# Designing a minibinder against a Streptomyces condensation domain-containing protein

This site asks a binder to do two jobs at once: pair with a strand whose backbone needs hydrogen-bonding partners, and cover a greasy helix ringed by charged side chains. The target is a condensation domain-containing protein from Streptomyces, and the binder is a 63-residue minibinder. Structures and outcomes alike are computed, from predicted complexes judged at the interface; nothing here is measured.

Target sequence: MALDQARIEGLEAEVPGLVDVLPVSPLQEGLLFHALFDEQGTDVYVEQLDLGLDGPLDAGVLRASWQALLDRHASLRAGFRQLSGVDQPVQVVAREVVLPWREEDISGLADDEKAAEAERLGIEERARRFDLAVPPLVRILLVRTGPDQHRMMITLHH

Starting binder sequence: MLLFYVRKLGGDYEFSKEEVAKIVIKEVEEEIEEEEEEDEEEDEEERLEKKYYKVLEAILLLL

Here is the predicted structure of the unmutated complex.
Amino acid sequence: MALDQARIEGLEAEVPGLVDVLPVSPLQEGLLFHALFDEQGTDVYVEQLDLGLDGPLDAGVLRASWQALLDRHASLRAGFRQLSGVDQPVQVVAREVVLPWREEDISGLADDEKAAEAERLGIEERARRFDLAVPPLVRILLVRTGPDQHRMMITLHH
Amino acid sequence: MLLFYVRKLGGDYEFSKEEVAKIVIKEVEEEIEEEEEEDEEEDEEERLEKKYYKVLEAILLLL
């Protein structure tokens, strides 16, 4: 169903920095149906990648590089909204978003405690639900485990 | 030198995605090392940001 001008103008008022409204694909429609309308279940479309980073790391530059990716790729700035009177959800793209960025330092723990605490932090981060209407649908958790040892946990919604 | 390696790719995804992620990250790191040796005129911080950016972009393409 095509959006009319009044609905487009309403979206512009609701989404700060709206730059585009896009239809969802048939595949996206199937995946989104349960995520948007089933608030009771576990969100099975959340994926987490746990990376080890060994060596000197500049966390500030890393964060800036992530932000540059968000700035470069409009699809990373997309969220999903269900409009009244429209059968399918739409994608709303924001001009600018701020990357959700969390840092934890567990390098002070005993070595036999580090693996468990890093796993706990990752599970906690994975368990947080996304508000699909508020882009970006990605979060970064950076965990320092030693002087030149980190883990970067990328949590995203498909 | 900073090395990225996959520890875990969670969720209901196939094991093949994890193996592909390991391969792509390795290839991107090798490509970055070659460019680093050839690109002596750039600012060190700017080179670092470009290195991180390329690895991160490759990671996102797998997800």

In the starting model, binder strand 1 (residues 3 to 10) runs along target residues 48 to 54, backbone to backbone. Binder helix 2 lies over the target helix that carries Val61, Leu62, Trp66 and Leu69. Charge surrounds this surface: target Glu47, Asp50, Asp54 and Asp58 are acidic, while Arg72, Arg126 and Arg151 are basic. Each design below mutates the parent sequence, meaning the best design so far, and replaces it only by ranking better.

1. This design carries Arg7Asn, Leu48Asn and Ile59Val. On strand 1, Arg7 pairs with the backbone of target Asp50 and lies along Leu51 and Gly52, close to the like-charged Arg151. On helix 2, Leu48 covers target Asp58 and Val61, and Ile59 meets Leu51. The design ranks worse, so the parent sequence stays. Asn7 keeps the pairing and adds a hydrogen bond to target Asp50 but loses its other neighbors, Asn48 holds nothing steadily, and Val59 shifts to Leu49. Probably the small polar side chains cover too little nonpolar surface.

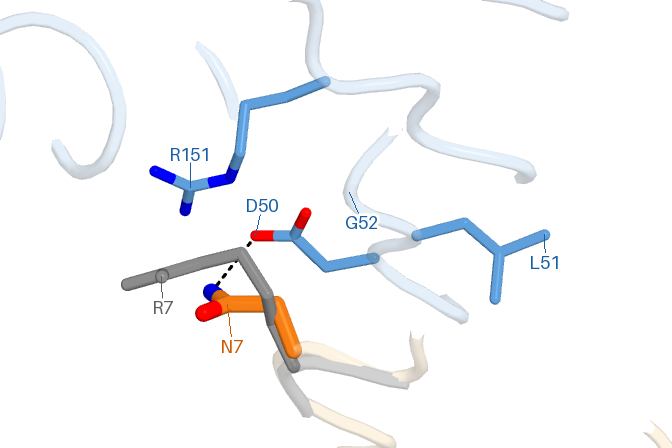
Arg7Asn near target Asp50, Leu51, Gly52 and Arg151, with the old side chain gray, the new one orange and target residues blue. These views use one predicted model apiece and draw its polar contacts as dashes; the text counts only contacts that most of the models share.

2. The mutations are Gly10Thr, Glu49Phe and Leu63Met. Gly10, ending strand 1, pairs with the backbone of target Gln48. Glu49, on helix 2, sits against target Val61, and its backbone bonds to Ser65. Leu63, at the C-terminus, meets target Glu47 and Leu156. This design outperforms its parent in silico and becomes the new parent sequence. Thr10 keeps its pairing and reaches target Arg126, Phe49 spreads over Val61, Ala64, Ser65 and Ala68, and Met63 touches Glu47, Leu49 and Ile154. An aromatic ring likely suits this helix face better than a charge, though the three contributions cannot be separated.

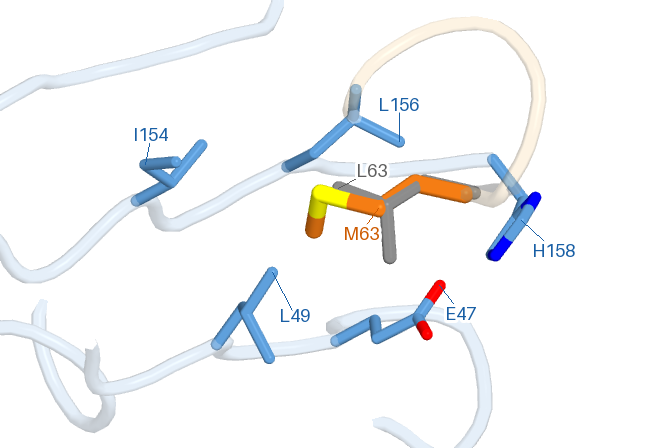
Leu63Met near target Glu47, Leu49, Ile154, Leu156 and His158.

3. Here come Tyr5Gln, Asp12Gly and Leu56Asp. Tyr5 pairs with target Gly52 and rests on Asp54; Asp12, in a loop, grazes Val44; Leu56, on helix 2, nestles among target Leu62, Ser65, Trp66, Leu69 and Met152. The predicted loss is large, and the parent sequence stands. The model no longer places the binder with confidence, so new contacts cannot be read. A charged Asp56 among nonpolar side chains is a plausible cause, but nothing isolates it.

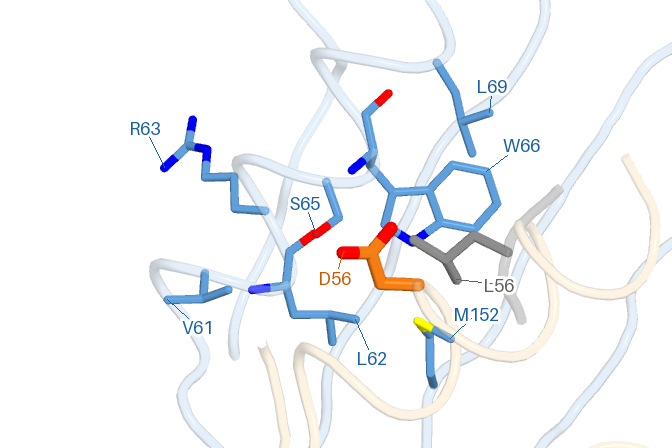
Leu56Asp laid onto the earlier design's pose, near target Leu62, Trp66, Leu69 and Met152.

4. Leu2Val, Tyr13Phe and Leu60Ile are tried together. Leu2, before strand 1, touches target Leu53, Asp54 and Gly55; Tyr13, in a loop, grazes Glu47; Leu60, late in helix 2, covers Trp66, Leu69 and Leu76. By the model this design is more likely to bind, and all three mutations carry forward. Val2 keeps the same neighbors, Phe13 now meets target His158, and Ile60 keeps Trp66 and Leu76 but drops Leu69. These modest shifts do not clearly explain the gain.

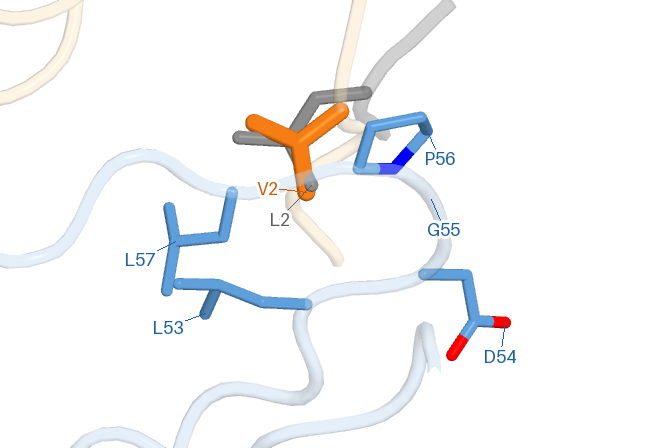
Leu2Val near target Leu53, Asp54, Gly55, Pro56 and Leu57.

5. The next design combines Tyr5Ile, Phe49His and Tyr52Met. Tyr5 and Phe49 make the strand and helix contacts described above. Tyr52, on helix 2, rests on target Leu57, Asp58, Val61 and Leu62, while its side chain hydrogen-bonds to the backbone of Asp58. It ranks far worse, and the parent sequence is kept. Again the binder has no reliable predicted placement. Met52 cannot replace the tyrosine's hydrogen bond, which may contribute, but the other two mutations are equally open to suspicion.

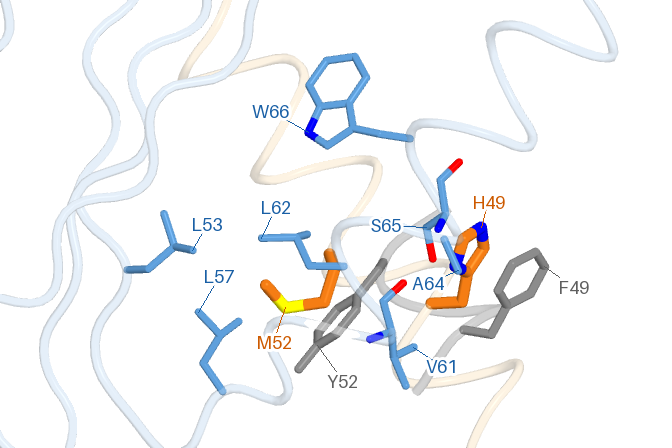
Tyr52Met and Phe49His laid onto the earlier design's pose, near target Leu57, Val61, Leu62, Ala64 and Ser65.

6. This one has Leu3Met, Leu56Phe and Glu57Lys. Leu3 pairs with the backbone of target Asp54, Leu56 fills the space by Leu62, Ser65, Trp66 and Leu69, and Glu57 lies on Leu69 with a hydrogen bond to His73. The design underperforms in silico, leaving the parent sequence in place. Met3 keeps its pairing, Phe56 retains only target Trp66 and Leu69, and Lys57 loses the His73 bond. The larger ring may simply fit less well where leucine sat.

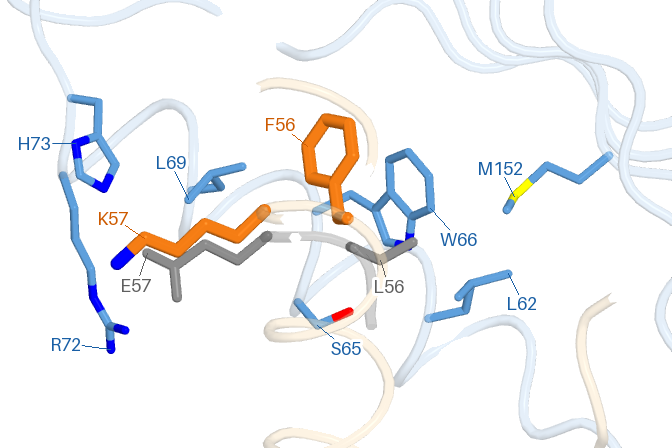
Leu56Phe and Glu57Lys near target Leu62, Trp66, Leu69 and His73.

7. Arg7Met, Phe13Asn and Tyr52Phe make up this design. In the parent sequence Arg7 pairs with target Asp50 near Arg151, Phe13 meets His158, and Tyr52 bonds to the backbone of Asp58. The model rates it far less likely to bind, so nothing carries forward. No dependable pose remains to inspect. Phe52 keeps the ring but lacks the hydroxyl needed for that hydrogen bond, a possible though unisolated reason.

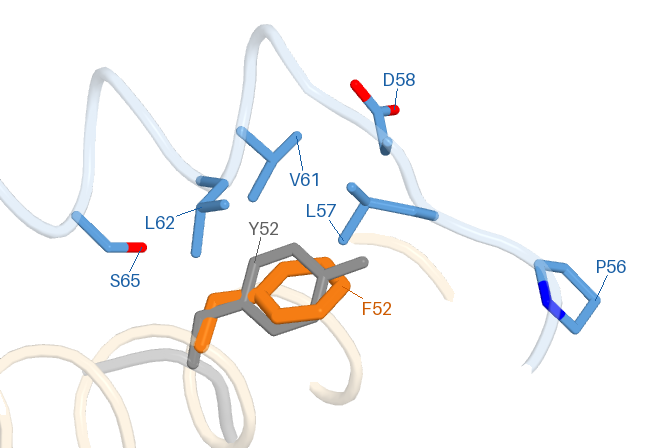
Tyr52Phe laid onto the earlier design's pose, near target Leu57, Asp58, Val61 and Leu62.

8. Val6Trp, Lys8Met and Ile59Val follow. Val6, on strand 1, touches target Leu49 and Leu51; Lys8 pairs with the backbone of Asp50; Ile59 lightly meets Leu49, Leu51 and Ile154. A large predicted loss results, and the parent sequence remains. Trp6 keeps only target Leu49, Met8 loses its pairing, and binder Thr10 loses its own pairing with Gln48. Val59 rests on Leu51. The loss of strand pairing is the likeliest reason.

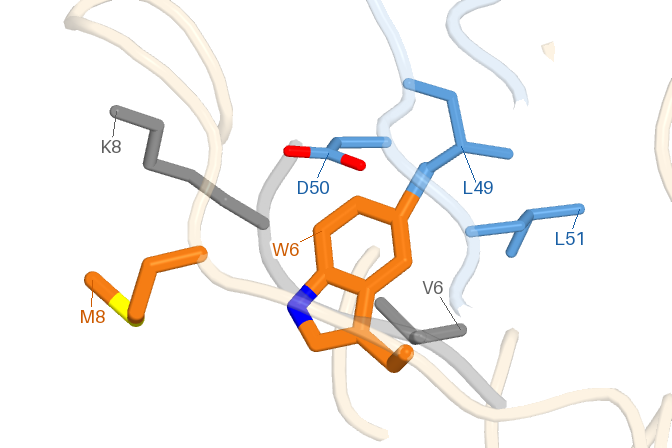
Val6Trp and Lys8Met near target Leu49, Asp50 and Leu51.

9. The mutations are Phe4Trp, Leu48Lys and Met63Phe. Phe4, on strand 1, covers target Leu53 and Met152; Leu48 lies lightly by Asp58 and Val61; Met63 meets Leu49, Ile154 and Leu156. The design ranks about level, so the parent sequence is retained. Trp4 adds target Leu51 and Leu62, Lys48 forms a salt bridge with Asp58, and Phe63 swaps Ile154 for Glu47. The contacts do not show why these additions bring no net gain.

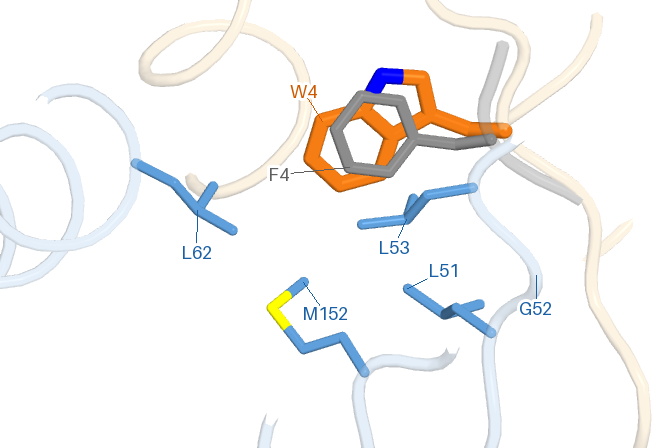
Phe4Trp near target Leu51, Gly52, Leu53, Leu62 and Met152.

10. Leu3Tyr, Val6Trp and Met63Ile are introduced at positions that pair with target Asp54, touch Leu49 and Leu51, and cover Leu49, Ile154 and Leu156, respectively. The outcome is a predicted loss, and the parent sequence stays. Tyr3 still pairs and Trp6 keeps both leucines, but Ile63 holds only target Leu156. Elsewhere, binder Lys17 loses its salt bridge with Glu47. The shorter Ile63 probably covers less of the target.

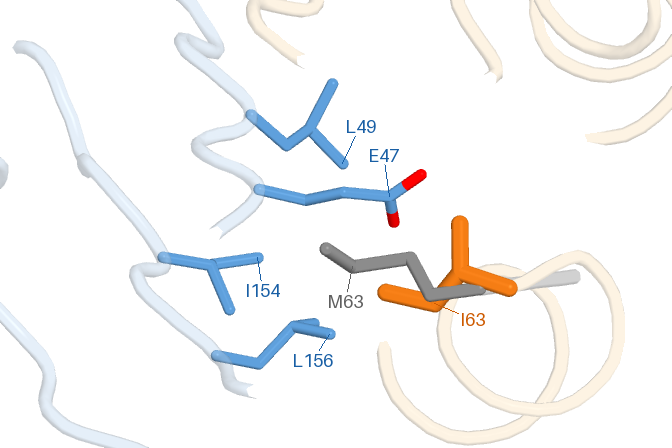
Met63Ile near target Glu47, Leu49, Ile154 and Leu156.

11. All on helix 2, Leu48Val, Tyr52Asp and Leu56Ile replace residues that lie by target Asp58 and Val61, bond to the backbone of Asp58, and cover Leu62, Ser65, Trp66 and Leu69. The design ranks far worse and is set aside. Val48 touches target Val61, Asp52 keeps only Leu62, and Ile56 keeps Trp66 and Leu69. Asp52 brings negative charge near target Asp58 and gives up the aromatic ring, a likely reason for much of the loss.

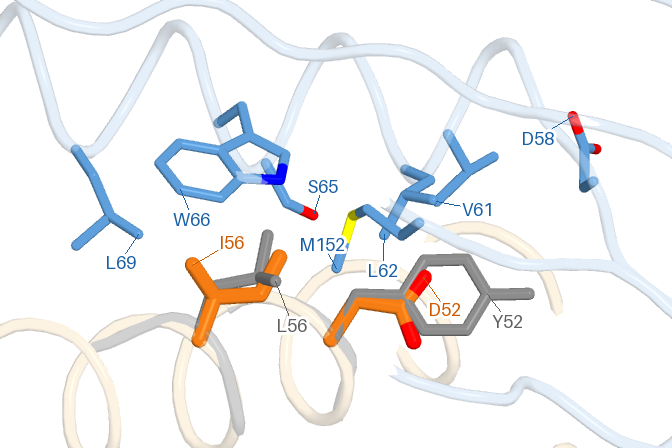
Leu56Ile and Tyr52Asp near target Asp58, Val61, Leu62, Trp66 and Leu69.

12. With Arg7Lys, Lys17Asp and Met63Glu, charge changes at three places. Arg7 sits near target Arg151, Lys17, on helix 1, forms a salt bridge with Glu47, and Met63 covers Leu49, Ile154 and Leu156. The design is less likely to bind, by the model, so the parent sequence holds. Lys7 remains beside Arg151, Asp17 loses its partner, and Glu63 sits near target Glu47. Repulsion between like charges is a reasonable explanation.

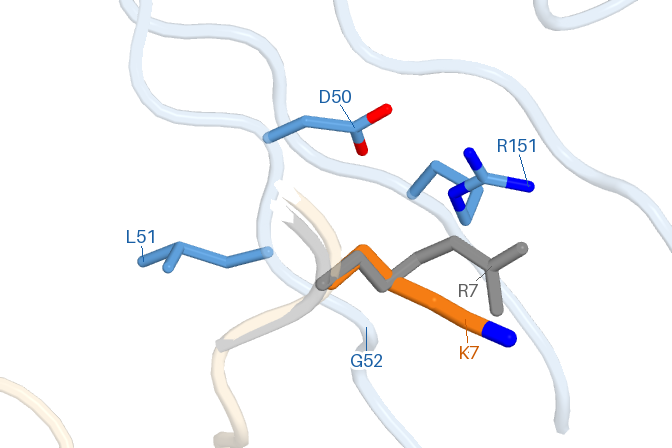
Arg7Lys near target Asp50, Leu51, Gly52 and Arg151.

13. Val2Ala, Arg7Phe and Thr10Leu come next. Val2 touches target Leu53, Asp54 and Gly55, Arg7 pairs with Asp50, and Thr10 pairs with Gln48 while reaching Arg126. There is no real change in rank, and the parent sequence is kept. Ala2 gains backbone pairing with target Pro56, Phe7 keeps Asp50 and Arg151, and Leu10 keeps both its contacts. Phe13 loses His158, so gains and losses may roughly cancel.

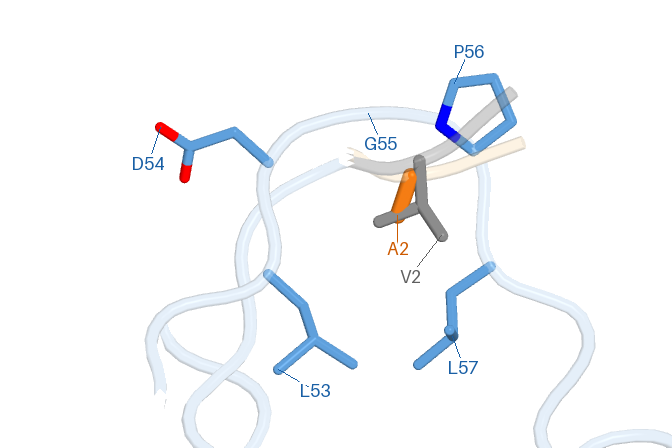
Val2Ala near target Leu53, Asp54, Gly55, Pro56 and Leu57.

14. This design holds Gly11Ala, Glu45Ser and Phe49Asn. Gly11, in a loop, grazes target Val46, Glu47 and Arg126; Glu45, on helix 2, lies on Val61; Phe49 spans Val61, Ala64, Ser65 and Ala68. It ranks worse than the parent sequence, which stays. Ala11 rests on target Glu47, Ser45 only grazes Val61, and Asn49 retains just a hydrogen bond to Ser65. Losing the broad aromatic cover probably outweighs that bond.

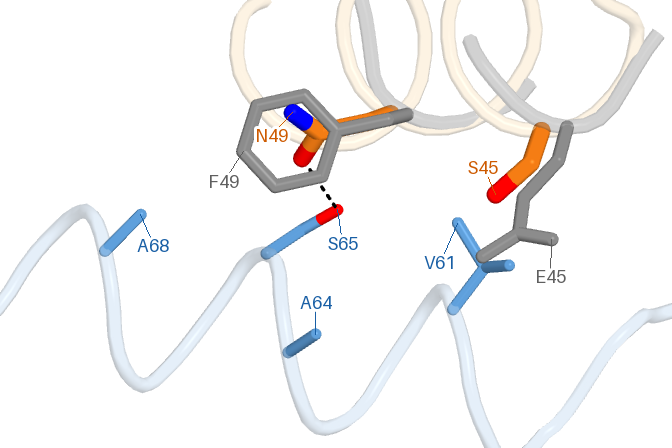
Phe49Asn and Glu45Ser near target Val61, Ala64, Ser65 and Ala68.

15. Met1Asp, Arg7Ile and Leu56Ala are combined. Met1 grazes target Asp54, Arg7 pairs with Asp50 beside Arg151, and Leu56 covers Leu62, Ser65, Trp66 and Leu69. The design ranks better and becomes the parent sequence. Ile7 keeps every neighbor without the like charge, Ala56 touches only target Trp66, and Asp1 still makes only slight contact. Binder Tyr5 gains a hydrogen bond to Asp54. Relief of repulsion at Arg151 may help, but no single mutation can claim the gain.

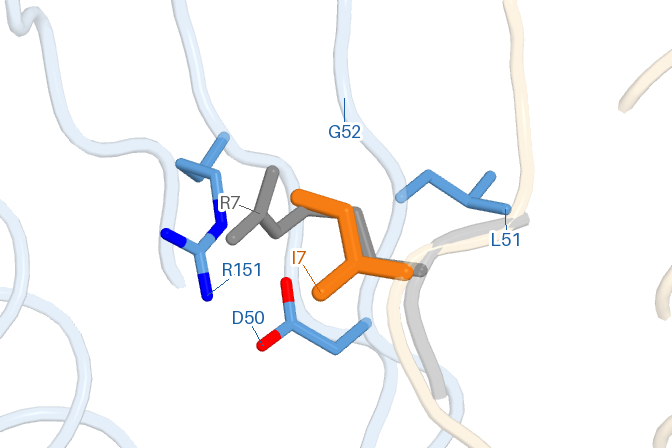
Arg7Ile near target Asp50, Leu51, Gly52 and Arg151.

16. Lys8Gly, Asp12Asn and Glu30Asp alter a strand residue paired with target Asp50, a loop residue resting on Val44, and a helix 1 residue with no lasting contact. In silico the result is a tie, and the parent sequence is unchanged. Gly8 still pairs, Asn12 grazes target Glu47 instead, and Asp30 remains uninvolved. Position 8 seems to contribute mainly through its backbone.

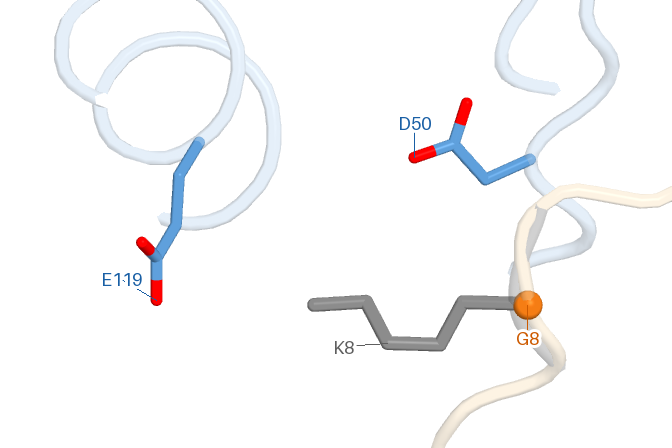
Lys8Gly near target Asp50 and Glu119.

17. Leu3Gln, Asp12Arg and Ile59Gln are the mutations here. Leu3 pairs with target Asp54, Asp12 rests on Val44, and Ile59 covers Leu49 and Trp66. The design underperforms, and the parent sequence is retained. Gln3 still pairs and Arg12 still meets target Val44. Gln59 touches more residues, Leu49, Leu51, Trp66 and Ile154, yet a polar side chain is probably a poor match for them. Binder Tyr5 also loses its bond to Asp54.

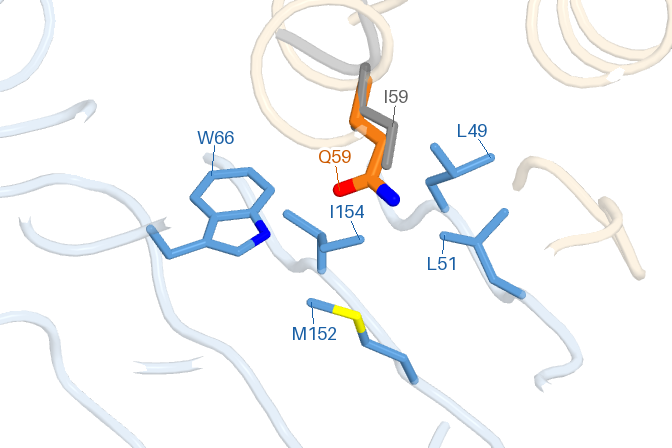
Ile59Gln near target Leu49, Leu51, Trp66, Met152 and Ile154.

The best design overall is number 15, which ranks far better than the starting sequence in silico.

Final binder sequence: DVLFYVIKLTGDFEFSKEEVAKIVIKEVEEEIEEEEEEDEEEDEEERLFKKYYKVAEAIILLM

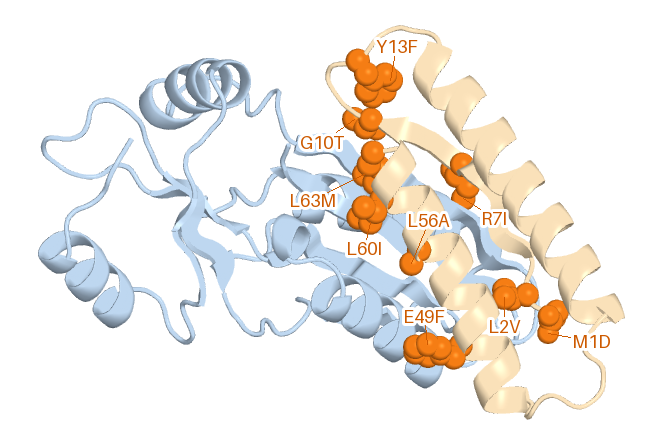
The whole final complex, with the target pale blue, the binder pale orange, and the side chains that differ from the start shown as orange spheres.

What this target wants from a binder, as far as the predictions go, is an intact strand beside a well-fitted helix. Binder positions 3, 5, 7, 8 and 10 supply backbone pairing to target residues 48 to 54. Leu3 and Val6 are best left alone, since every design changing them ranks worse. Position 8 tolerates glycine when pairing survives. At position 7, isoleucine appears in the best design and phenylalanine in a neutral one, while asparagine and lysine appear in worse ones; methionine's collapse, alongside other mutations, warns against trusting any nonpolar residue there.

On helix 2, the predictions favor Tyr52, with its ring and side-chain hydrogen bond, and a broad aromatic at 49. Every design replacing Tyr52 falls far, though never through that mutation alone. Position 56 accepts alanine, whereas aspartate, phenylalanine and isoleucine all sit in losing designs. Ile59 outlasts valine and glutamine, and at 63 a flexible nonpolar methionine looks safest. Lys17 suits target Glu47. The main things to avoid are polar or charged groups against the greasy helix, like charges near target Glu47 or Arg151, and anything that breaks strand pairing. Because mutations were tested in threes, these remain leanings rather than rules.